The target was the divalent-cation tolerance protein CutA from Nitrososphaerota, and the site on it posed a mixed chemical problem. Across helices, strands and loops, acidic side chains lay among aromatic rings and exposed backbone groups. A binder had to cover the nonpolar patches without depriving neighbouring polar groups of partners.

Target sequence: MSKAKAVIVVSTFSTEESAAEIGKKLVEKGLCACVNFTKIRSIYSWKGRVEDQPEYIAFFKVAKGSAKALKEELARVHPYDVPEIVEIKMSDVSKPYLSWLVDAESAHRVAKKRDHPSKR

Starting nanobody: QVQLQESGGGLVQPGGSLRLSCAASGRTVSEYIVSWFRQAPGKEREFVAVANWKKGSTFYADSVQGRFTVSRDDAKNTVYLQMNSLKPEDTAVYYCAIQELRPFAAGPIYWGQGTQVTVSA

Structure prediction before any mutation:
């Protein structure tokens, strides 16, 4: 069977609205097949204090071969200074889902002659 | 802590322009992520734009791309939203929001009280 692989790229956003708009743009560019996101609480230490802040965690599902391009564009548009951008391997993906994921990305790129949507 | 004061809203004809201002006290605007949101009556709040000047990035919603521009005046500690080619669908209460810059993590978000923009004949 195919050696195709997929990964999850994880990032966090401060508002639901920014996660949704950025996520939509990245899917429209064919840089990932889909994104899911949900509200979370982020607990961390900052300047001697423990913070507890709402965030939105996003899971971008992307073919392995597209992950670098996704991460680069995400870093470029992301509102945070040094955003969390983490790649997680999918050690096992059902074949129908993997096939859909690869096809979904390709469908968006067909109209755009090239590998990546136009950038400036 | 941090207080935001929006201004510059008003009534404008379609095709017109407005510049919204968001004056911050307590922190310099160059040290935060600055966002603009809007909410029309009966609709959910909508993302408009975000700027991180330390990183040198901006991002705009598709609905305003090419028509709206975020800028700042460091001397006045003020952020601006220049709104050109206004359409009736841009009618909303506009909010600025700022968030402290932190590595890899969200700090608290501070919201302004909003300023009304009405685009109609």
């Amino acid at each position: 069977m195919s050696k195709a692989k997929a990964v999850i790229v994880v990032s966090t956003f401060s508002t639901e609205e920014s996660a949704a708009e950025i996520g939509k743009k990245l899917v429209e560019k064919g840089l990932c097949a889909c994104v899911n996101f949900t509200k979370i609480r982020s607990i961390y230490s900052w300047k001697g204090r423990v913070e507890d802040q709402p965030e939105y965690i996003a899971f971008f599902k992307v073919a392995k071969g597209s992950a670098k391009a996704l991460k680069e564009e995400l870093a470029r548009v992301h509102p945070y200074d040094v955003p969390e951008i983490v790649e997680i391997k999918m050690s096992d993906v059902s074949k129908p889902y993997l096939s859909w994921l690869v096809d979904a990305e390709s469908a968006h790129r067909v109209a755009k002659k090239r590998d990546h949507p136009s950038k400036r | 802590q941090v207080q935001l004061q929006e201004s510059g809203g008003g009534l404008v004809q379609p095709g017109g322009s407005l510049r919204l201002s968001c004056a911050a006290s307590g922190r310099t605007v160059s040290e935060y992520i600055v966002s603009w949101f809007r909410q029309a009556p009966g609709k959910e709040r909508e993302f408009v734009a975000v700027a991180n000047w330390k990183k040198g990035s901006t991002f705009y919603a598709d609905s305003v791309q090419g028509r709206f521009t975020v800028s700042r005046d460091d001397a006045k500690n003020t952020v601006y939203l220049q709104m050109n080619s206004l359409k009736p669908e841009d009618t909303a209460v506009y909010y600025c929001a700022i968030q402290e810059l932190r590595p890899f993590a969200a700090g608290p978000i501070y919201w302004g009280q909003g300023t009304q923009v009405t685009v109609s004949a």

Residues are numbered sequentially along each chain, without an antibody numbering scheme. All structures and binding outcomes were computed, and no affinity was measured. Each round was compared with the parent, the best design up to that point.

## Round 1: position 105

The first replacement was alanine 105 to histidine in the binder's CDR3, where the alanine rested against target Tyr44. It was predicted to improve binding and was carried forward. Histidine kept that contact and added a hydrogen bond to target Glu55, probably benefiting from a ring that suits both aromatic and acidic neighbours.

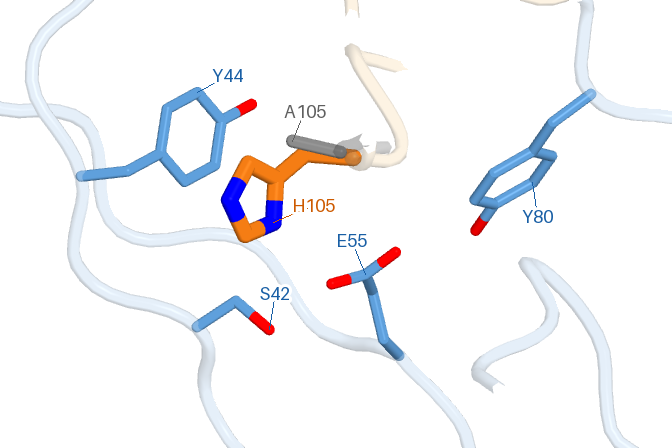
Alanine 105 to histidine near Tyr44 and Glu55, with the old side chain gray, the new one orange and target residues blue. Each close-up shows one of several predicted models, with close polar atoms joined by dashes; the text goes by what most predictions agree on, which may be fewer bonds.

## Round 2: position 101

Leucine 101, which lay against target Asp81, was changed to phenylalanine in CDR3. Predicted binding was essentially unchanged, and the parent stayed. The ring touched the same aspartate, apparently gaining little from extra nonpolar surface beside a charge.

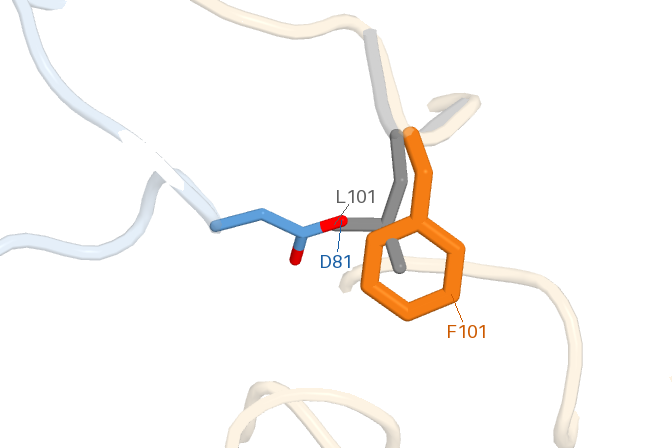
Leucine 101 to phenylalanine beside target Asp81.

## Round 3: positions 33 and 57

Two replacements came together: isoleucine 33 to arginine in CDR1 and serine 57 to aspartate in CDR2. The isoleucine covered target Pro79 and Tyr80, while the serine grazed Arg76 and His78. The pair was predicted to impair binding and was discarded.

Arg33 traded its packing for a hydrogen bond to target Ser14, and Asp57 found no stable partner. The binder shifted, losing framework contacts with target Thr15 and Glu17. Uncovering the nonpolar patch may have contributed, but neither replacement was tested alone.

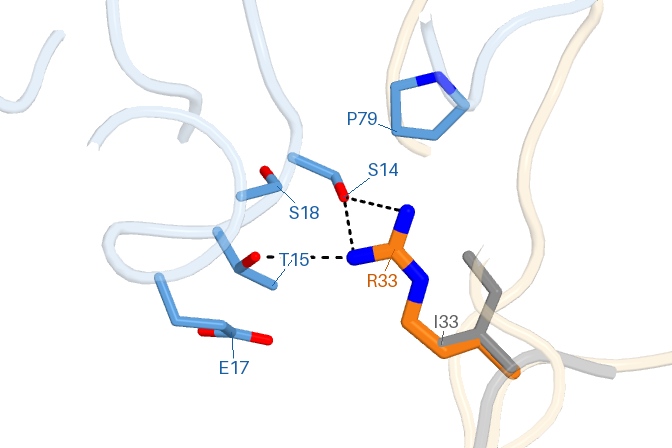
Isoleucine 33 to arginine near target Ser14 and Pro79, with the old binder overlaid on the new pose.

## Round 4: position 33

Isoleucine 33, still against target Pro79 and Tyr80, became leucine. This design outperformed the parent in silico and succeeded it. Leucine touched the same two residues, while binder Ala106 lost its backbone hydrogen bonds to target Tyr44 and Glu55. The contacts did not explain the gain, although leucine's different branching may have fitted better.

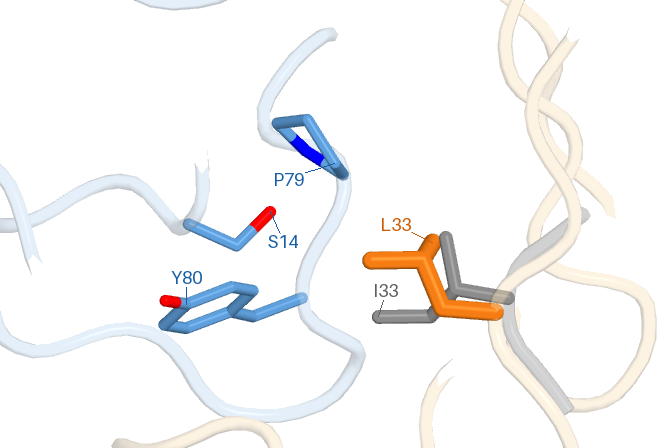
Isoleucine 33 to leucine against target Pro79 and Tyr80.

## Round 5: position 59

In CDR2, phenylalanine 59 to serine removed a ring lying across target Glu21, Ile22, Lys25 and Val77. The variant was expected to be a weaker binder and was dropped. Serine only brushed Lys25, and binder Val50 and Ala61 also lost their packing. The ring had probably anchored this region against the target's helices.

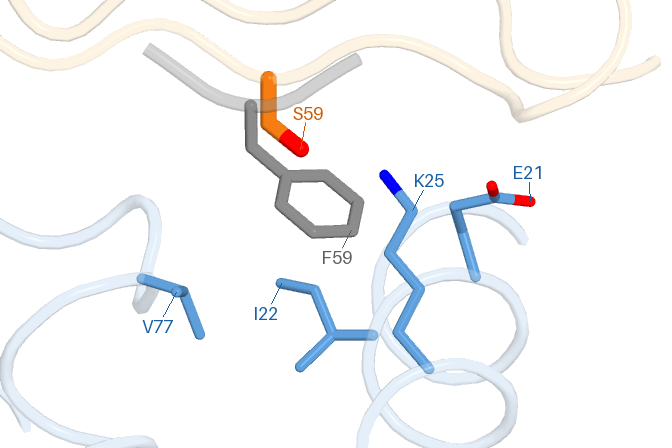
Phenylalanine 59 to serine near target Glu21, Ile22, Lys25 and Val77.

## Round 6: position 102

The next replacement was arginine 102 to tryptophan in CDR3. The arginine lay against target Tyr44 and Trp46, hydrogen-bonded to the tyrosine and formed a salt bridge with Glu51. Binding was predicted to be far worse, so arginine stayed. Tryptophan kept the aromatic contacts but neither polar interaction, suggesting that packing alone could not satisfy this site.

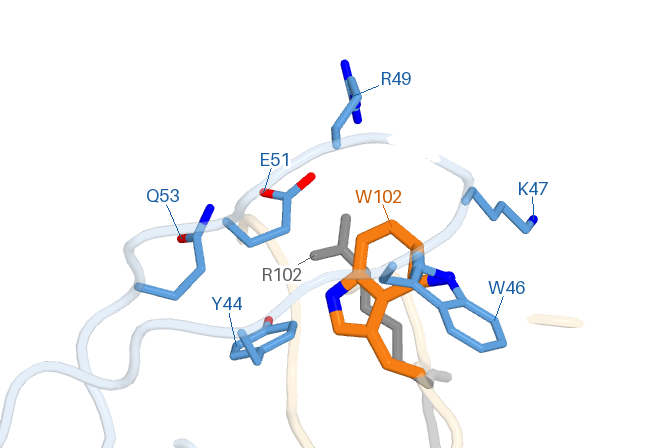
Arginine 102 to tryptophan among target Tyr44, Trp46 and Glu51.

## Round 7: position 104

Phenylalanine 104 in CDR3, which touched target Val82 and shared a backbone hydrogen bond with it, became tryptophan. The design underperformed in silico and was set aside. Tryptophan still touched the valine, but the hydrogen bond disappeared, perhaps because the larger ring displaced the loop.

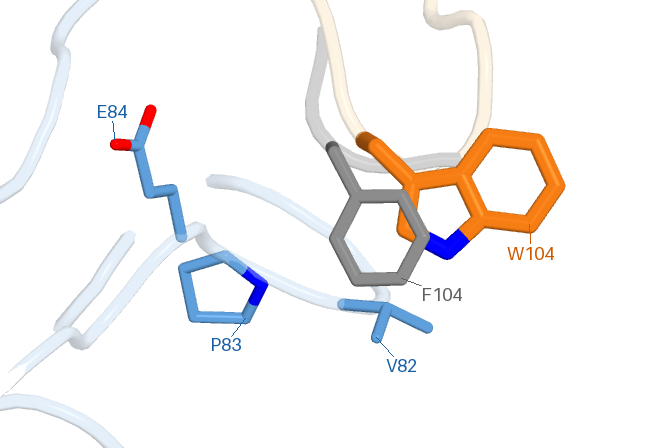
Phenylalanine 104 to tryptophan beside target Val82.

## Round 8: position 33

Leucine 33 to valine shortened the side chain covering target Pro79 and Tyr80. The replacement was expected to hurt, and leucine was retained. Valine contacted only the proline and was probably too short to reach the tyrosine.

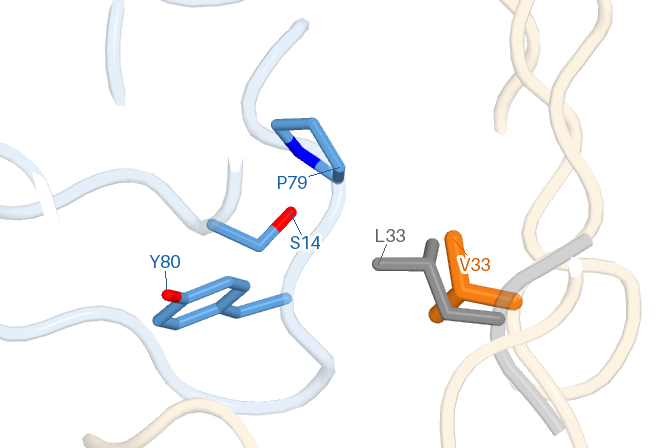
Leucine 33 to valine near target Pro79 and Tyr80.

## Round 9: positions 57 and 104

Serine 57 to leucine was combined with phenylalanine 104 to tyrosine. The serine skimmed target Arg76 and His78, and the phenylalanine met Val82 through both side chain and backbone. The pair made little predicted difference and was not adopted. Leu57 reached target Val77, and Tyr104 preserved both Val82 interactions, but binder Leu33 slipped off target Tyr80. Gains and losses may have cancelled.

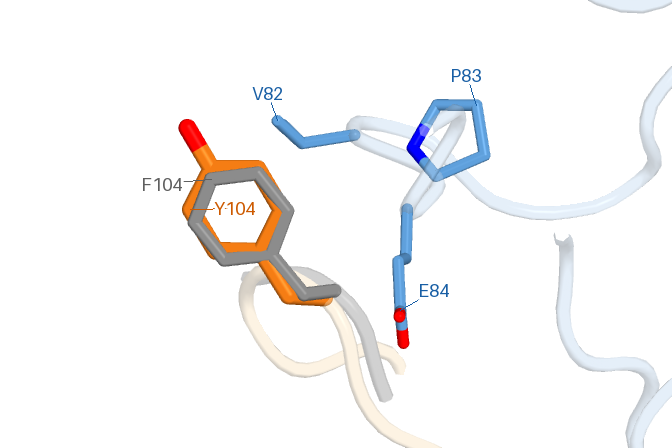
Phenylalanine 104 to tyrosine beside target Val82.

## Round 10: position 106

Alanine 106 in CDR3, then touching target Tyr80, was changed to asparagine. The variant was predicted to bind worse and was rejected. Asparagine added packing against target Ser14 and Glu55 and hydrogen bonds to Tyr44, Pro54 and Glu55, while binder Leu33 lost Tyr80. The new bonds may not have repaid the cost of shedding water.

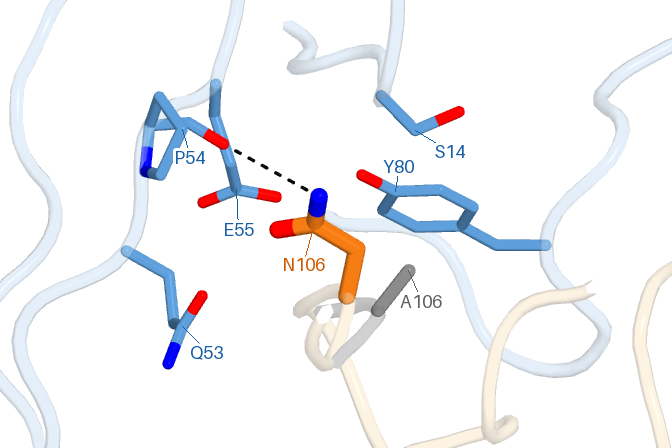
Alanine 106 to asparagine among target Ser14, Pro54, Glu55 and Tyr80.

## Round 11: position 109

Isoleucine 109 to leucine altered a CDR3 residue only loosely touching target Ser14 and Thr15. The design matched the parent in silico and was not taken further. Leucine settled against Thr15, a contact apparently too peripheral to matter.

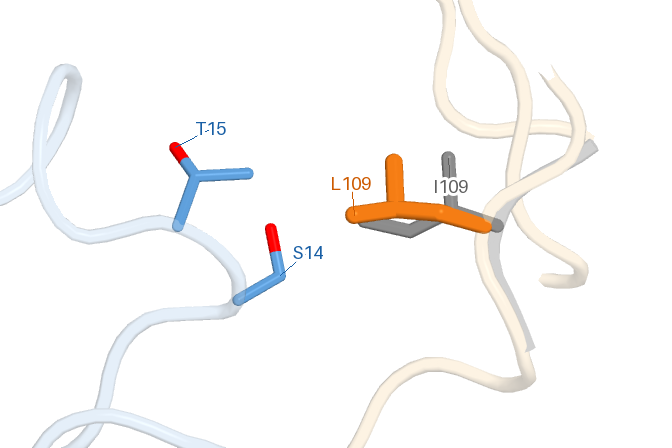
Isoleucine 109 to leucine near target Ser14 and Thr15.

## Round 12: positions 52 and 105

This round paired asparagine 52 to serine in CDR2 with histidine 105 to proline. The asparagine hydrogen-bonded to the backbone of target Pro79 and touched Asp81; the histidine engaged Tyr44 and Glu55. The result was expected to be a much weaker binder, and the parent stood.

Ser52 scarcely reached Pro79, and Pro105 lay against target Ser42 and Tyr44 without bonding to Glu55. Binder Phe104 also lost its backbone bond to target Val82. These missing hydrogen bonds plausibly explained the decline, though the two replacements' shares could not be separated.

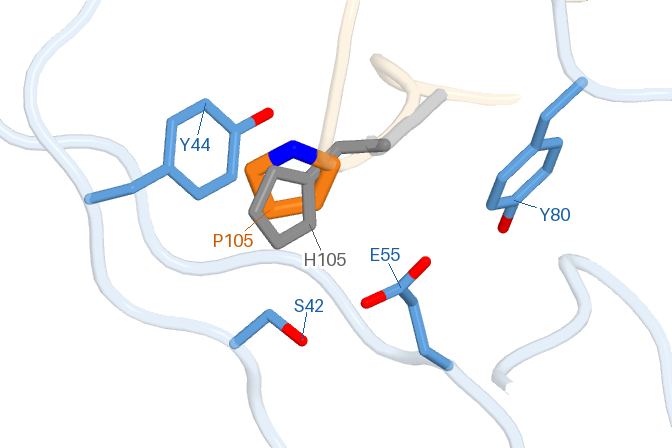
Histidine 105 to proline near target Ser42, Tyr44 and Glu55.

## Round 13: positions 54 and 104

Lysine 54 to arginine in CDR2 accompanied phenylalanine 104 to glycine. The lysine formed a salt bridge with target Asp81, and the phenylalanine packed against Val82 and bonded to its backbone. Together the replacements were expected to help, and both entered the parent.

Arg54 kept the salt bridge and added packing against Asp81, while Gly104 retained only the backbone bond. The ring thus seemed dispensable in this combination, but the gain could not be assigned to either replacement.

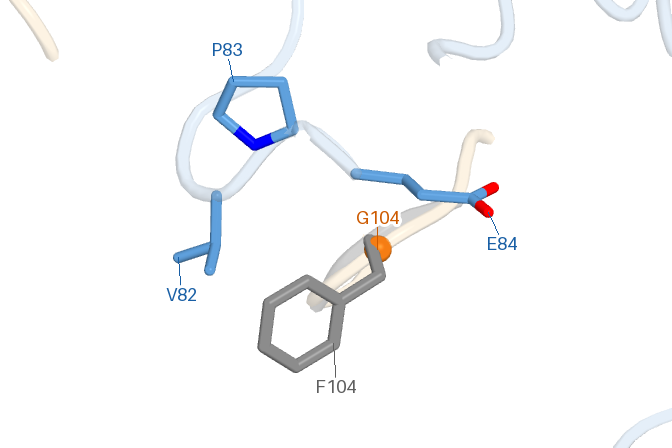
Phenylalanine 104 to glycine beside target Val82.

## Round 14: positions 102 and 105

Arginine 102 to histidine was tried with histidine 105 to glycine. The arginine engaged target Tyr44, Trp46 and Glu51, and the histidine Tyr44 and Glu55. The combination was predicted to impair binding and was abandoned. His102 hydrogen-bonded to both aromatic residues but formed no salt bridge, and Gly105 made only glancing contacts. Weaker pairing with either glutamate, or both, was a likely cause.

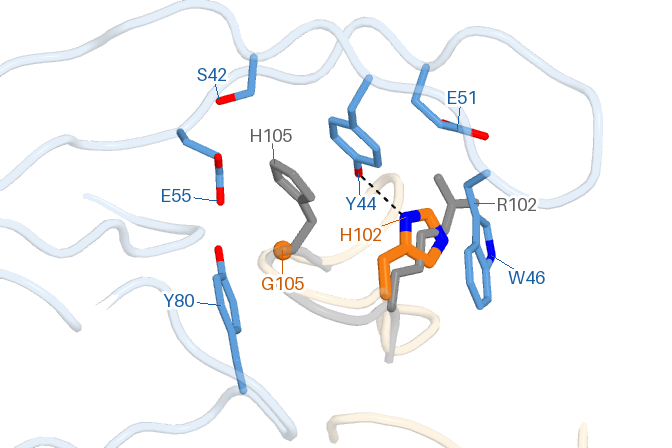
Arginine 102 to histidine and histidine 105 to glycine near target Tyr44, Trp46, Glu51 and Glu55.

## Round 15: position 106

Alanine 106, resting on target Tyr80, became histidine. The design underperformed in silico, so alanine remained. Histidine made added contacts with target Ser14, Tyr44, Pro54 and Glu55, but binder Glu100 lost its packing on target Trp46 and its salt bridge with Lys47. As with asparagine, a larger side chain seemed to gain locally while disturbing contacts elsewhere.

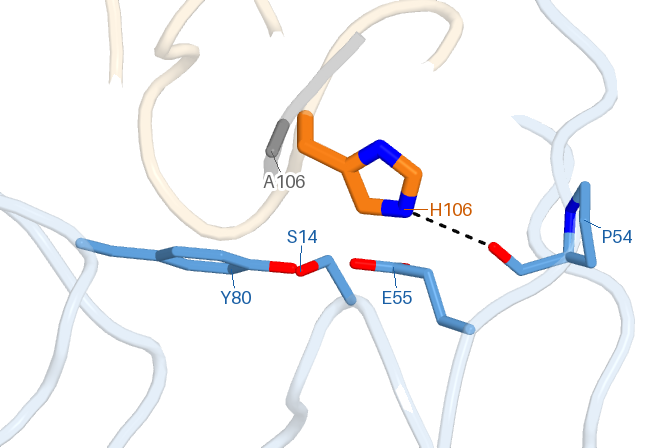
Alanine 106 to histidine among target Ser14, Pro54, Glu55 and Tyr80.

## Round 16: position 57

Serine 57, at the fringe of target Arg76 and His78, was changed to threonine. Predicted binding hardly moved, and the parent was kept. Threonine hydrogen-bonded to the Arg76 backbone and touched target Val77, contacts perhaps too exposed to contribute much.

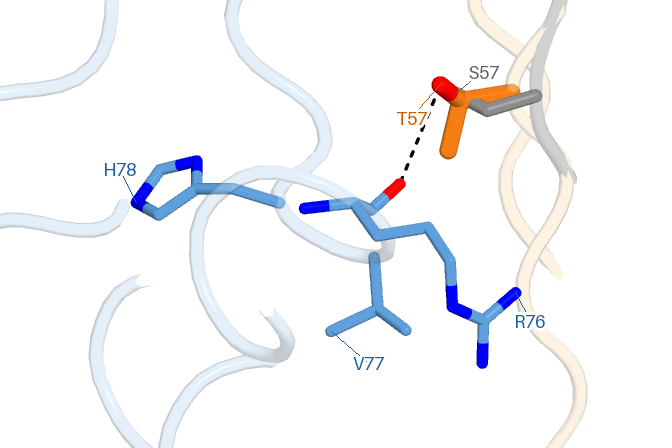
Serine 57 to threonine near target Arg76, Val77 and His78.

## Round 17: position 33

Leucine 33 to valine was revisited in the current parent, where leucine still covered target Pro79 and Tyr80. The variant was again predicted to bind worse and was discarded. Valine missed Tyr80, and binder Glu100 lost its contacts with target Trp46 and Lys47. The repetition supported the inference that this position needed more reach.

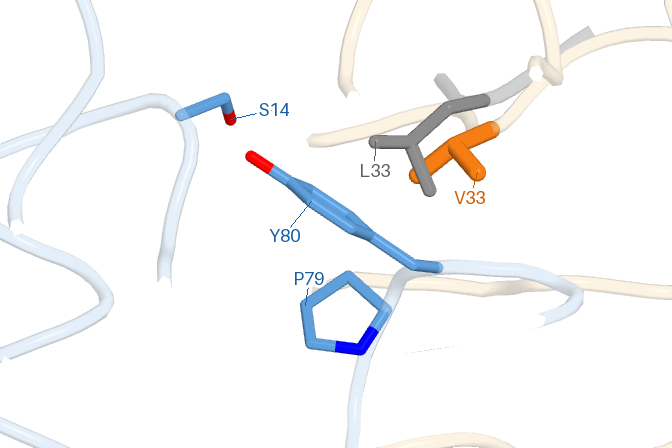
Leucine 33 to valine in the later parent, near target Pro79 and Tyr80.

## The resulting design

The best design came from round 13 and carried Leu33, Arg54, Gly104 and His105. It was predicted to bind far better than the starting nanobody, with moderate confidence in the modelled interface.

Final sequence: QVQLQESGGGLVQPGGSLRLSCAASGRTVSEYLVSWFRQAPGKEREFVAVANWRKGSTFYADSVQGRFTVSRDDAKNTVYLQMNSLKPEDTAVYYCAIQELRPGHAGPIYWGQGTQVTVSA

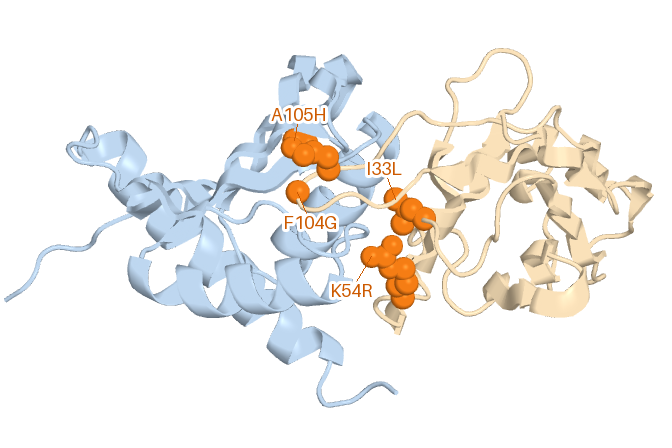
The final complex, with the target pale blue, the binder pale orange and side chains that differ from the start as orange spheres.

The predictions favored nonpolar cover at two binder positions: leucine at 33 over target Pro79 and Tyr80, and phenylalanine at 59 against the helices. The target's acidic residues were best met by arginine at 102 for Glu51, histidine at 105 for Glu55 and a positive side chain at 54 for Asp81. The favored design also kept hydrogen bonds to the target backbone, from Asn52 to Pro79 and from position 104 to Val82, where glycine sufficed alongside Arg54.

The predictions argued against shrinking positions 33 or 59, removing the charge at 102, placing tryptophan at 104 or putting larger polar residues at 106. Extra contacts at 57 and 109, or a ring at 101, brought no predicted benefit.